The target is a response regulatory domain-containing protein from Spirosomataceae.

Target sequence: MKRVLIIDDEEDICILLQRYLSKNSMDVSYENTLTDGLTAIKRTKPDVVLLDNNLPDGLGINHINSIKTQFPEIKVYMISAYSSLQNEATQNGADRFIPKPFELSTIVNLIK

Starting minibinder sequence: QTLREQVTDSRNAINRLKFLVEQFKEMGEFAMAARVQASLEATKALYIALKKEAGEPPRQSDLQ

Predicted structure:
Amino acid sequence: MKRVLIIDDEEDICILLQRYLSKNSMDVSYENTLTDGLTAIKRTKPDVVLLDNNLPDGLGINHINSIKTQFPEIKVYMISAYSSLQNEATQNGADRFIPKPFELSTIVNLIK
Amino acid sequence: QTLREQVTDSRNAINRLKFLVEQFKEMGEFAMAARVQASLEATKALYIALKKEAGEPPRQSDLQ
């Protein structure tokens, strides 16, 4: 069973993803801030992190490299409405870039 | 935050909430879809009020 952590300040999208991914046999939690998200990564070491960029306490893209360096087995998928960030996210070590709006089936297929 | 920024934020919120309503409906999560629909209606009301304060009519496509 894949363990998924969502880091996104939009509560409704976190709930949507949590419910959809859980119906697809995933163990899903979420945090609404970068600080809480990074703490959860260190504590639980999820298989996949779905990372939004624009968080109330910082930019997710600035932390991709350190997550991947400290925890190379964790997959980091950046989710963003700003497709211009895709190249920088990839250069910082993101395993995938997922544009908003997204299809939920696409996210399931990427995580499986 | 300026009035123009508030109008833009409310339109963006309408679009996001429309997406969420449709996704929860597609999943059969009708209780959640109803909660998000209520938020969408409240946000539409805010958008209408902001457009009135700006002296501009709301865009009908934003309300559909």

Every structure and binding effect described here is computed, and none has been measured.

Together, the binder mutations Leu20Ile, Gln23Glu and Phe24Ile are predicted to weaken binding relative to the starting design, which is the reference until a variant beats it. All three sit on the binder's first helix, where the original side chains surround the target's Leu16 and reach its Asp12, Ile13, Ile15 and Leu104. The variant has no reliable bound structure, but an added charge and a lost aromatic ring plausibly suit this greasy patch poorly.

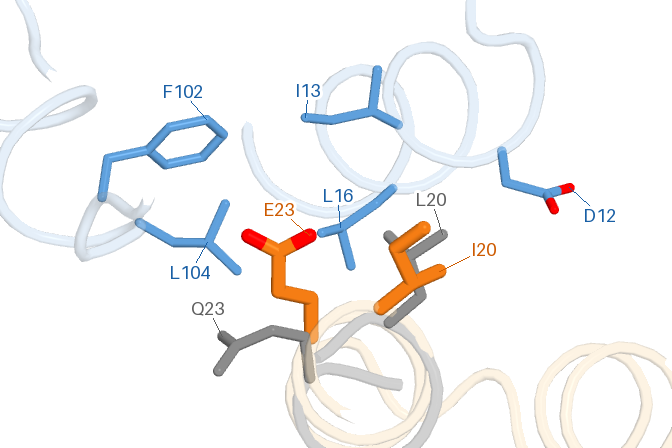
Gln23Glu and Leu20Ile are overlaid on the reference pose near target Ile13, Leu16 and Leu104, with old side chains in gray, new ones in orange and target residues in blue. Here and below, any dashes link polar atoms that lie close in one sampled model; only those that persist from model to model count as bonds in the text.

In the variant with Arg16Tyr, Phe24Arg and Glu29His, the modelled bond with the target is weaker than in the reference. Binder Arg16 originally forms a salt bridge with target Glu10, while Glu29, in the loop between the helices, pairs with target Arg19 and Lys23. The new contacts are uncertain. One likely cost is putting a charged arginine where phenylalanine covered the target's Ile15 and Leu16.

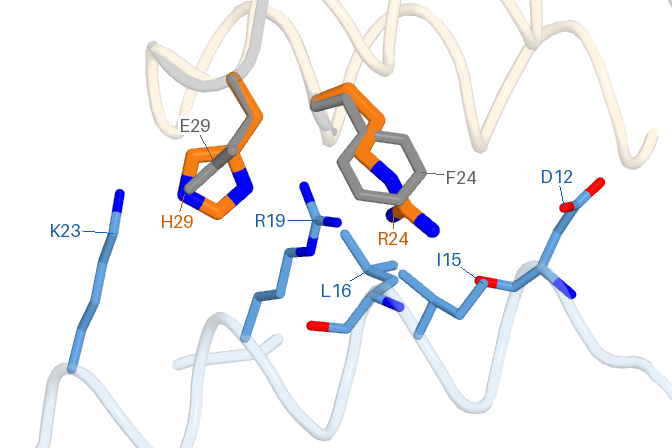
Phe24Arg and Glu29His are overlaid on the reference pose beside target Ile15, Leu16, Arg19 and Lys23.

Under Asn15Tyr, Phe19Ala and Leu20Met, computed affinity for the target goes down. Of these first-helix residues, Asn15 has no lasting contact, Phe19 grazes target Leu16 and Phe102, and Leu20 rests on target Asp12, Ile13 and Leu16. The variant cannot be placed with confidence, so the contacts do not reveal which mutation is responsible.

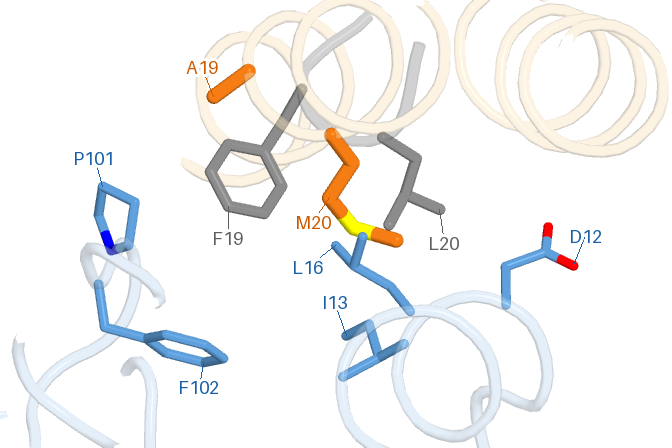
Leu20Met and Phe19Ala appear with target Asp12, Ile13, Leu16, Pro101 and Phe102.

With Leu17Ile, Phe24Lys and Glu29Lys, affinity is expected to decrease. Binder Leu17 only brushes target Asp12, but Phe24 covers hydrophobic side chains and Glu29 pairs with two positive ones. No dependable pose emerges. Lysine looks awkward at both sites, since it would bring a charge to the target's Ile15 and Leu16 and could repel its Arg19 and Lys23.

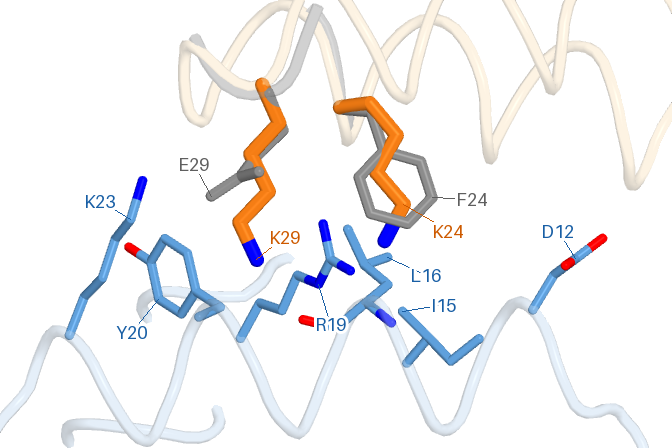
Phe24Lys and Glu29Lys are laid onto the reference pose near target Ile15, Leu16, Arg19 and Lys23.

Combining Leu20Phe, Gln23Glu and Met32Lys weakens predicted binding. In the reference, the first two positions meet target Leu16, and Met32, on the second helix, leans against target Arg19. Crowding by the ring, a charge beside leucines and repulsion between lysine and arginine are all possible, though the variant's placement is too uncertain to choose among them.

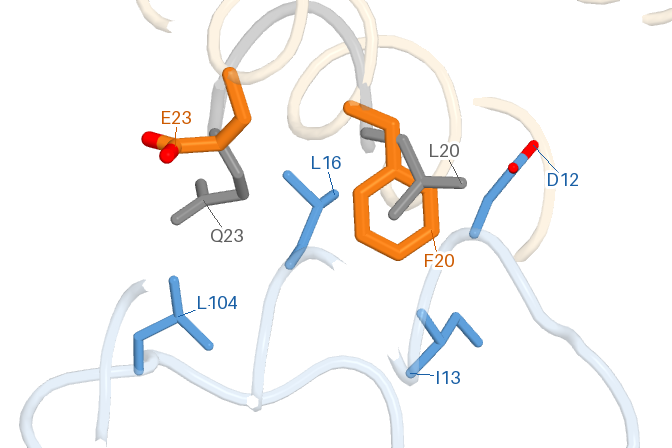
Leu20Phe and Gln23Glu are shown with target Asp12, Ile13, Leu16 and Leu104.

In the variant with Leu20Met and Glu22Arg, the predicted bond with the target is stronger than in the reference, and both mutations are carried forward. Binder Met20 keeps leucine's contacts with target Asp12 and Leu16 but drops the one with Ile13, while position 22 makes no consistent contact before or after. Flexible methionine may settle more comfortably, or the more positive charge may suit the target's acidic residues. The contacts alone do not explain the gain.

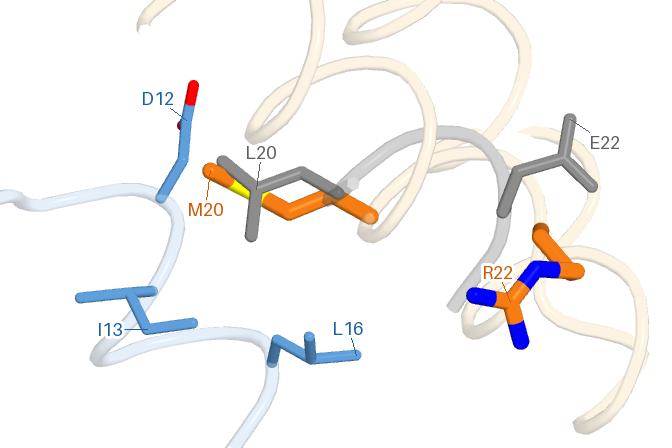
Leu20Met and Glu22Arg are shown with target Asp12, Ile13 and Leu16.

Under Ser39Lys, modelled affinity goes up sharply, and this variant becomes the reference. Serine at this spot on the binder's second helix has no stable contact with the target. Lysine lies against target Asp12 and forms a salt bridge with it, so the gain probably comes from having both the length to reach an acidic patch and the charge to complement it.

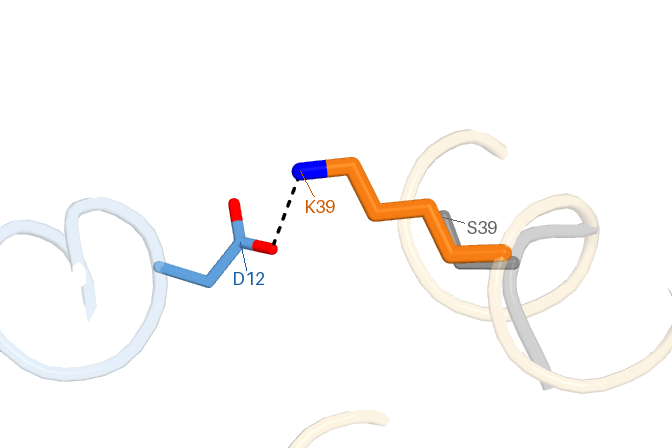
Ser39Lys is shown beside target Asp12.

With Arg16Thr, affinity is expected to increase, and the mutation joins the reference. The binder gives up arginine's salt bridge to target Glu10, and the small threonine only skims target Ile13 and Lys100. Binder Met32 also leaves target Arg19. However, new contacts appear along the first helix: Asp9 hydrogen bonds to target Tyr82, Asn12 meets target Ala81, and Phe19 settles on target Pro101. Removing a long side chain may let this helix sit closer to the target's loops, which could be worth more than the lost bridge.

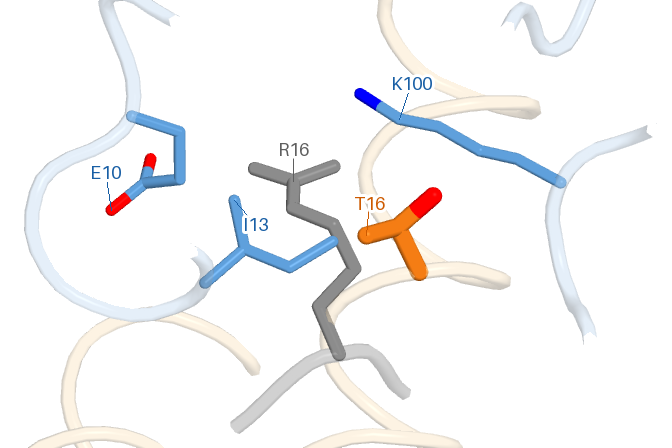
Arg16Thr appears with target Glu10, Ile13 and Lys100.

Pairing Glu29Asp with Arg35Asn weakens computed binding. In the binder's loop, aspartate retains the salt bridge to target Arg19 but no longer lies against that side chain, and nearby Met27 loses touch with target Lys23. On the second helix, Arg35 had a salt bridge to target Asp12, which the short, neutral asparagine does not replace. Either mutation could be responsible on this evidence alone.

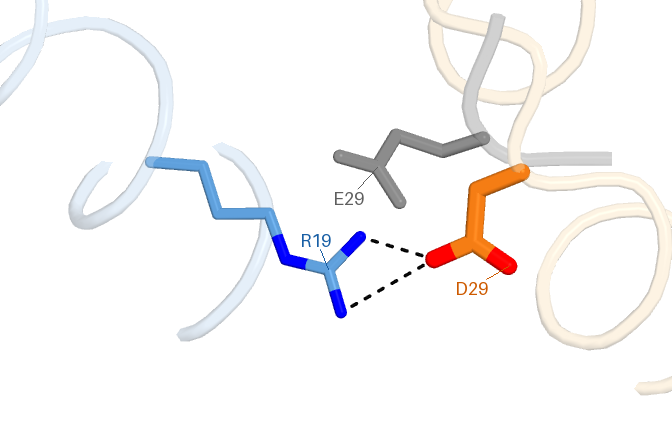
Glu29Asp is shown next to target Arg19.

In the Lys39His variant, the modelled bond with the target is far weaker than in the reference. Binder Lys39 by now bridges both Glu10 and Asp12 of the target, whereas histidine makes only glancing contact with them. Being shorter and mostly uncharged at neutral pH, histidine seems a poor partner for two carboxylates.

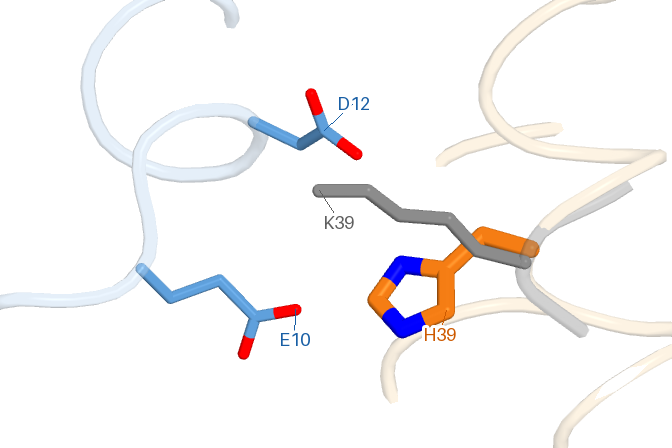
Lys39His is shown with target Glu10 and Asp12.

Under Arg35Asn alone, predicted affinity goes down. The binder again loses its salt bridge from this position to target Asp12, and asparagine finds no lasting contact in its place. This suggests that the acidic patch benefits from a second positive side chain even with binder Lys39 present.

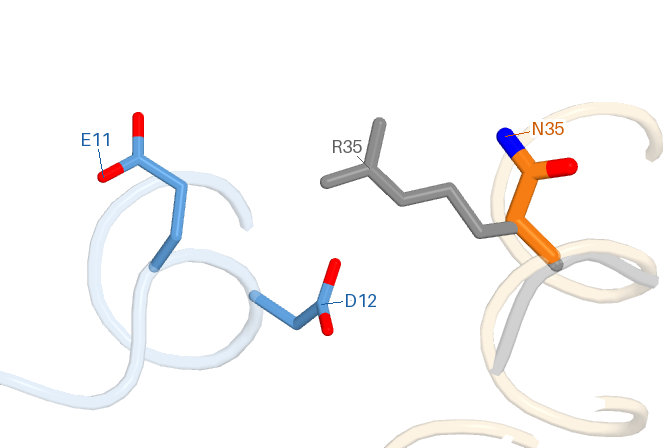
Arg35Asn appears near target Glu11 and Asp12.

With Asp9Ile and Gln23Met, affinity is expected to decrease. Binder Asp9 had a hydrogen bond to target Tyr82, and isoleucine, whose side chain cannot form one, hardly reaches that residue. Binder Met23 covers target Leu16 and Leu104 just as glutamine did. The lost hydrogen bond is the more visible cost, although the two mutations are not tested separately.

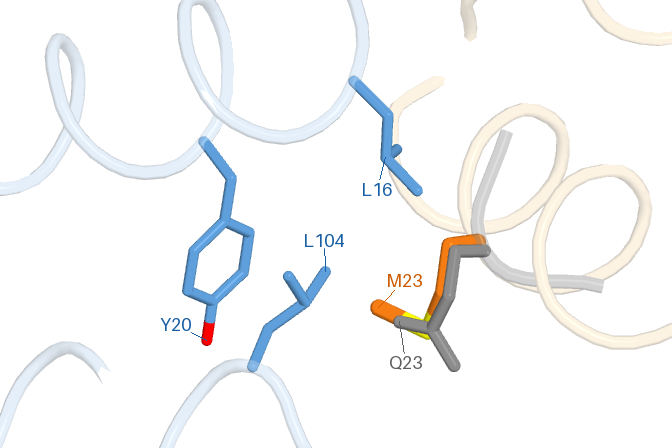
Gln23Met is shown among target Leu16, Tyr20 and Leu104.

Lys39Phe greatly weakens predicted binding. The binder's lysine paired with target Glu10 and Asp12, and with phenylalanine there is no trustworthy bound arrangement. A nonpolar ring offers those acids neither charge nor a conventional hydrogen bond, which probably explains the size of the drop.

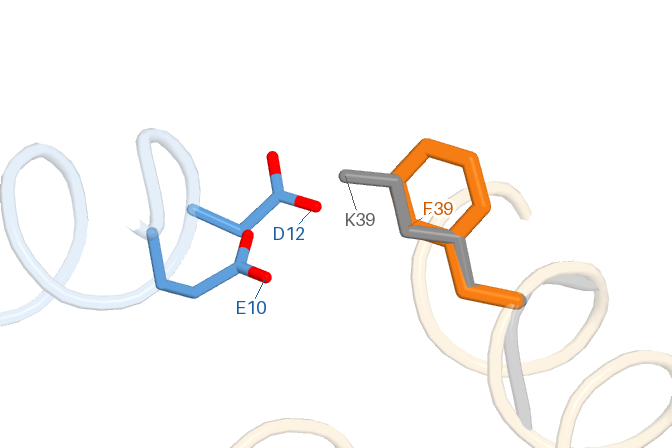
Lys39Phe is overlaid on the reference pose beside target Glu10 and Asp12.

In the variant with Gln23Trp and Lys39Tyr, the computed bond with the target is much weaker than in the reference. Tyrosine removes the charge facing target Glu10 and Asp12, while tryptophan adds bulk where glutamine fitted against target Leu16 and Leu104. The new contacts cannot be read reliably. Losing lysine could well account for the result, so it says little about tryptophan.

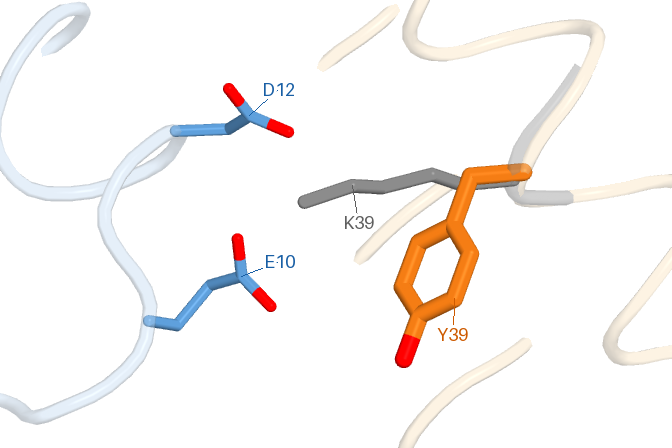
Lys39Tyr is laid onto the reference pose near target Glu10 and Asp12.

Under Glu29Tyr, modelled affinity holds about steady, and the reference is unchanged. The binder's loop loses its salt bridge to target Arg19, but tyrosine still rests against that residue. Aromatic rings often pair well with arginine, which may compensate, or the bridge may simply contribute little.

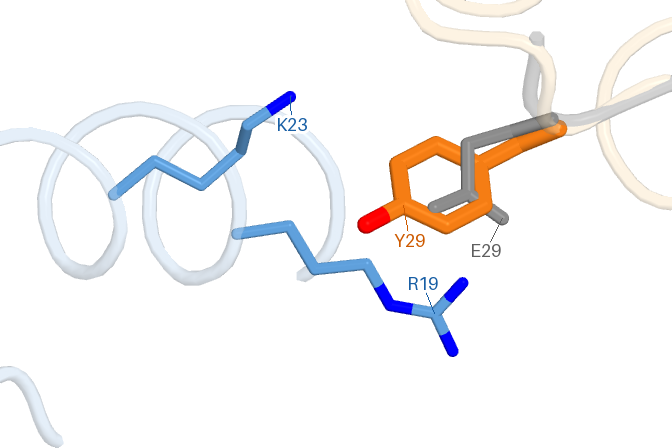
Glu29Tyr appears with target Arg19 and Lys23.

With Glu29Gln, affinity is expected to stay roughly where it is, so the reference keeps glutamate. Glutamine remains against target Arg19 and exchanges the salt bridge for a hydrogen bond. A negative charge therefore seems optional at this binder position.

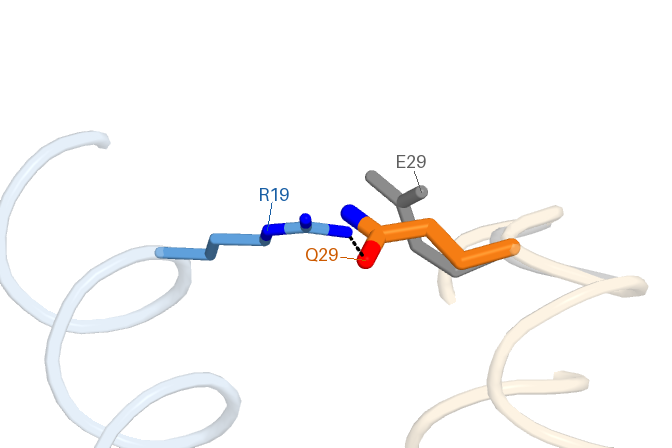
Glu29Gln is shown beside target Arg19.

Together, Lys39His and Arg59Ile weaken computed binding. Here histidine hydrogen bonds to target Asp12, apparently an incomplete substitute for lysine's two salt bridges, and binder Glu29 no longer nestles against target Arg19. Position 59, in a loop near the binder's end, has no regular contact with either side chain. The drop is milder than with Lys39His alone, perhaps owing to that hydrogen bond, but the contacts do not show how Arg59Ile would bring this about.

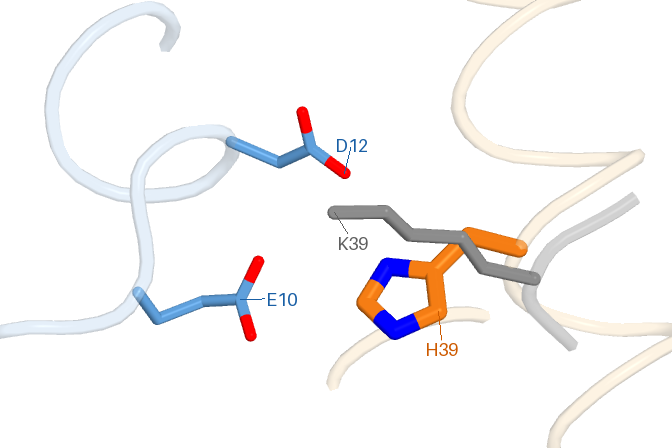
Lys39His appears alongside target Glu10 and Asp12.

In the Glu29Asp variant, the predicted bond with the target is about as strong as in the reference, and the mutation is not kept. The shorter acid preserves the salt bridge to target Arg19 without the accompanying packing, and binder Met27 trades contact with target Lys23 for target Leu16. This points to Arg35Asn as the costly half of the earlier pair.

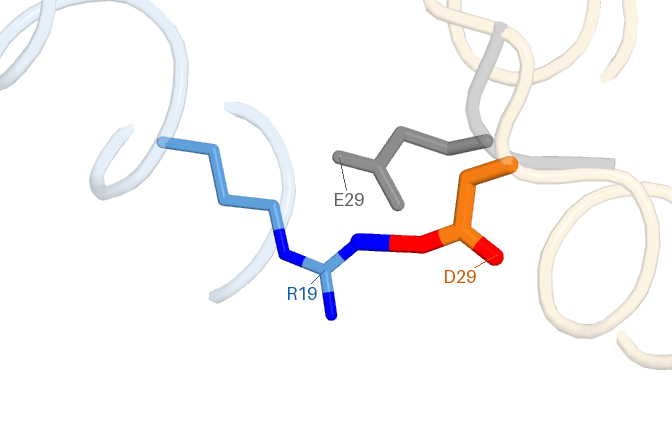
Glu29Asp appears with target Arg19.

Under Ser10Thr, Phe19Ala and Arg22Gln, computed affinity goes up, and all three mutations are carried forward. Binder positions 10 and 22 have no persistent contact before or after. Phe19 lay against target Leu16, Pro101, Phe102 and Leu104, and alanine retains only Pro101, yet binder Gln23 gains a hydrogen bond to the backbone of target Phe102. Removing the ring may make room for that bond, though no single mutation can take the credit. Phe19Ala also appeared in an earlier variant that fared worse, so its companions seem to matter.

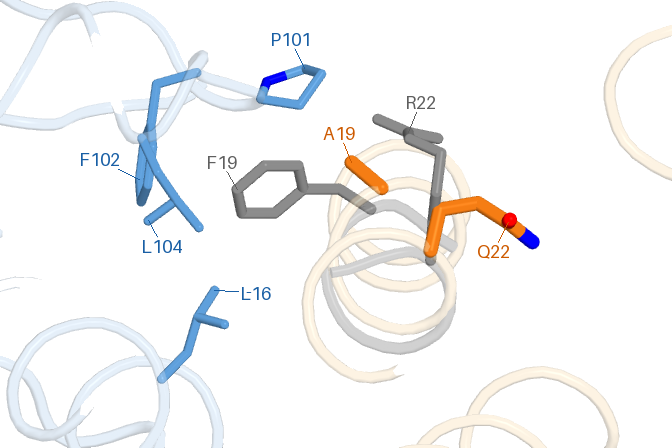
Phe19Ala and Arg22Gln are shown with target Leu16, Pro101, Phe102 and Leu104.

This last variant is the best overall, with a confidently modelled interface and far better predicted binding than the start. It carries Ser10Thr, Arg16Thr, Phe19Ala, Leu20Met, Glu22Gln and Ser39Lys.

Final minibinder sequence: QTLREQVTDTRNAINTLKAMVQQFKEMGEFAMAARVQAKLEATKALYIALKKEAGEPPRQSDLQ

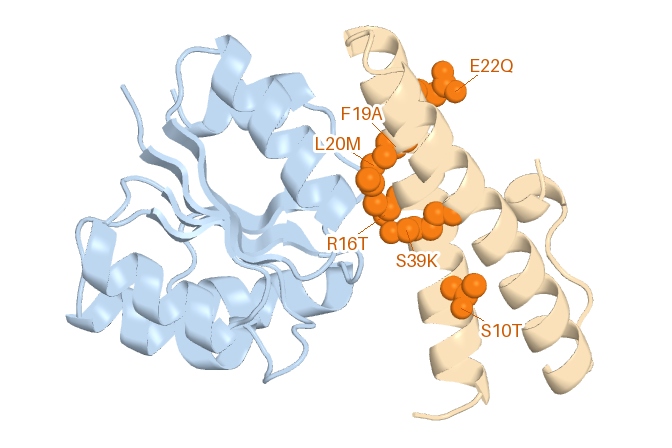
The whole final complex shows the target in pale blue and the binder in pale orange, with side chains that differ from the start as orange spheres.

Above all, the predictions favor long, positive side chains facing the target's acidic patch. Binder Lys39 pairs with target Glu10 and Asp12, and binder Arg35 adds another bridge to that aspartate. Histidine or other aromatic residues at 39, and asparagine at 35, are best avoided.

Around the target's Ile13, Ile15 and Leu16, the favored design offers hydrophobic cover from Met20, Phe24 and Met32, with Met27 extending it to target Arg19, Tyr20 and Lys23. Binder Gln23 both covers target leucines and bonds to the target's backbone. Every variant with a charge at binder position 23 or 24 fares worse, though always alongside other mutations.

Toward the target's loops, the predictions favor small residues on the first helix: threonine at 16 and, less certainly, alanine at 19. Keeping a hydrogen bond partner for target Tyr82 at binder position 9 also looks useful. Binder position 29 is more forgiving, with glutamate, aspartate, glutamine and tyrosine all meeting target Arg19 at similar predicted affinity.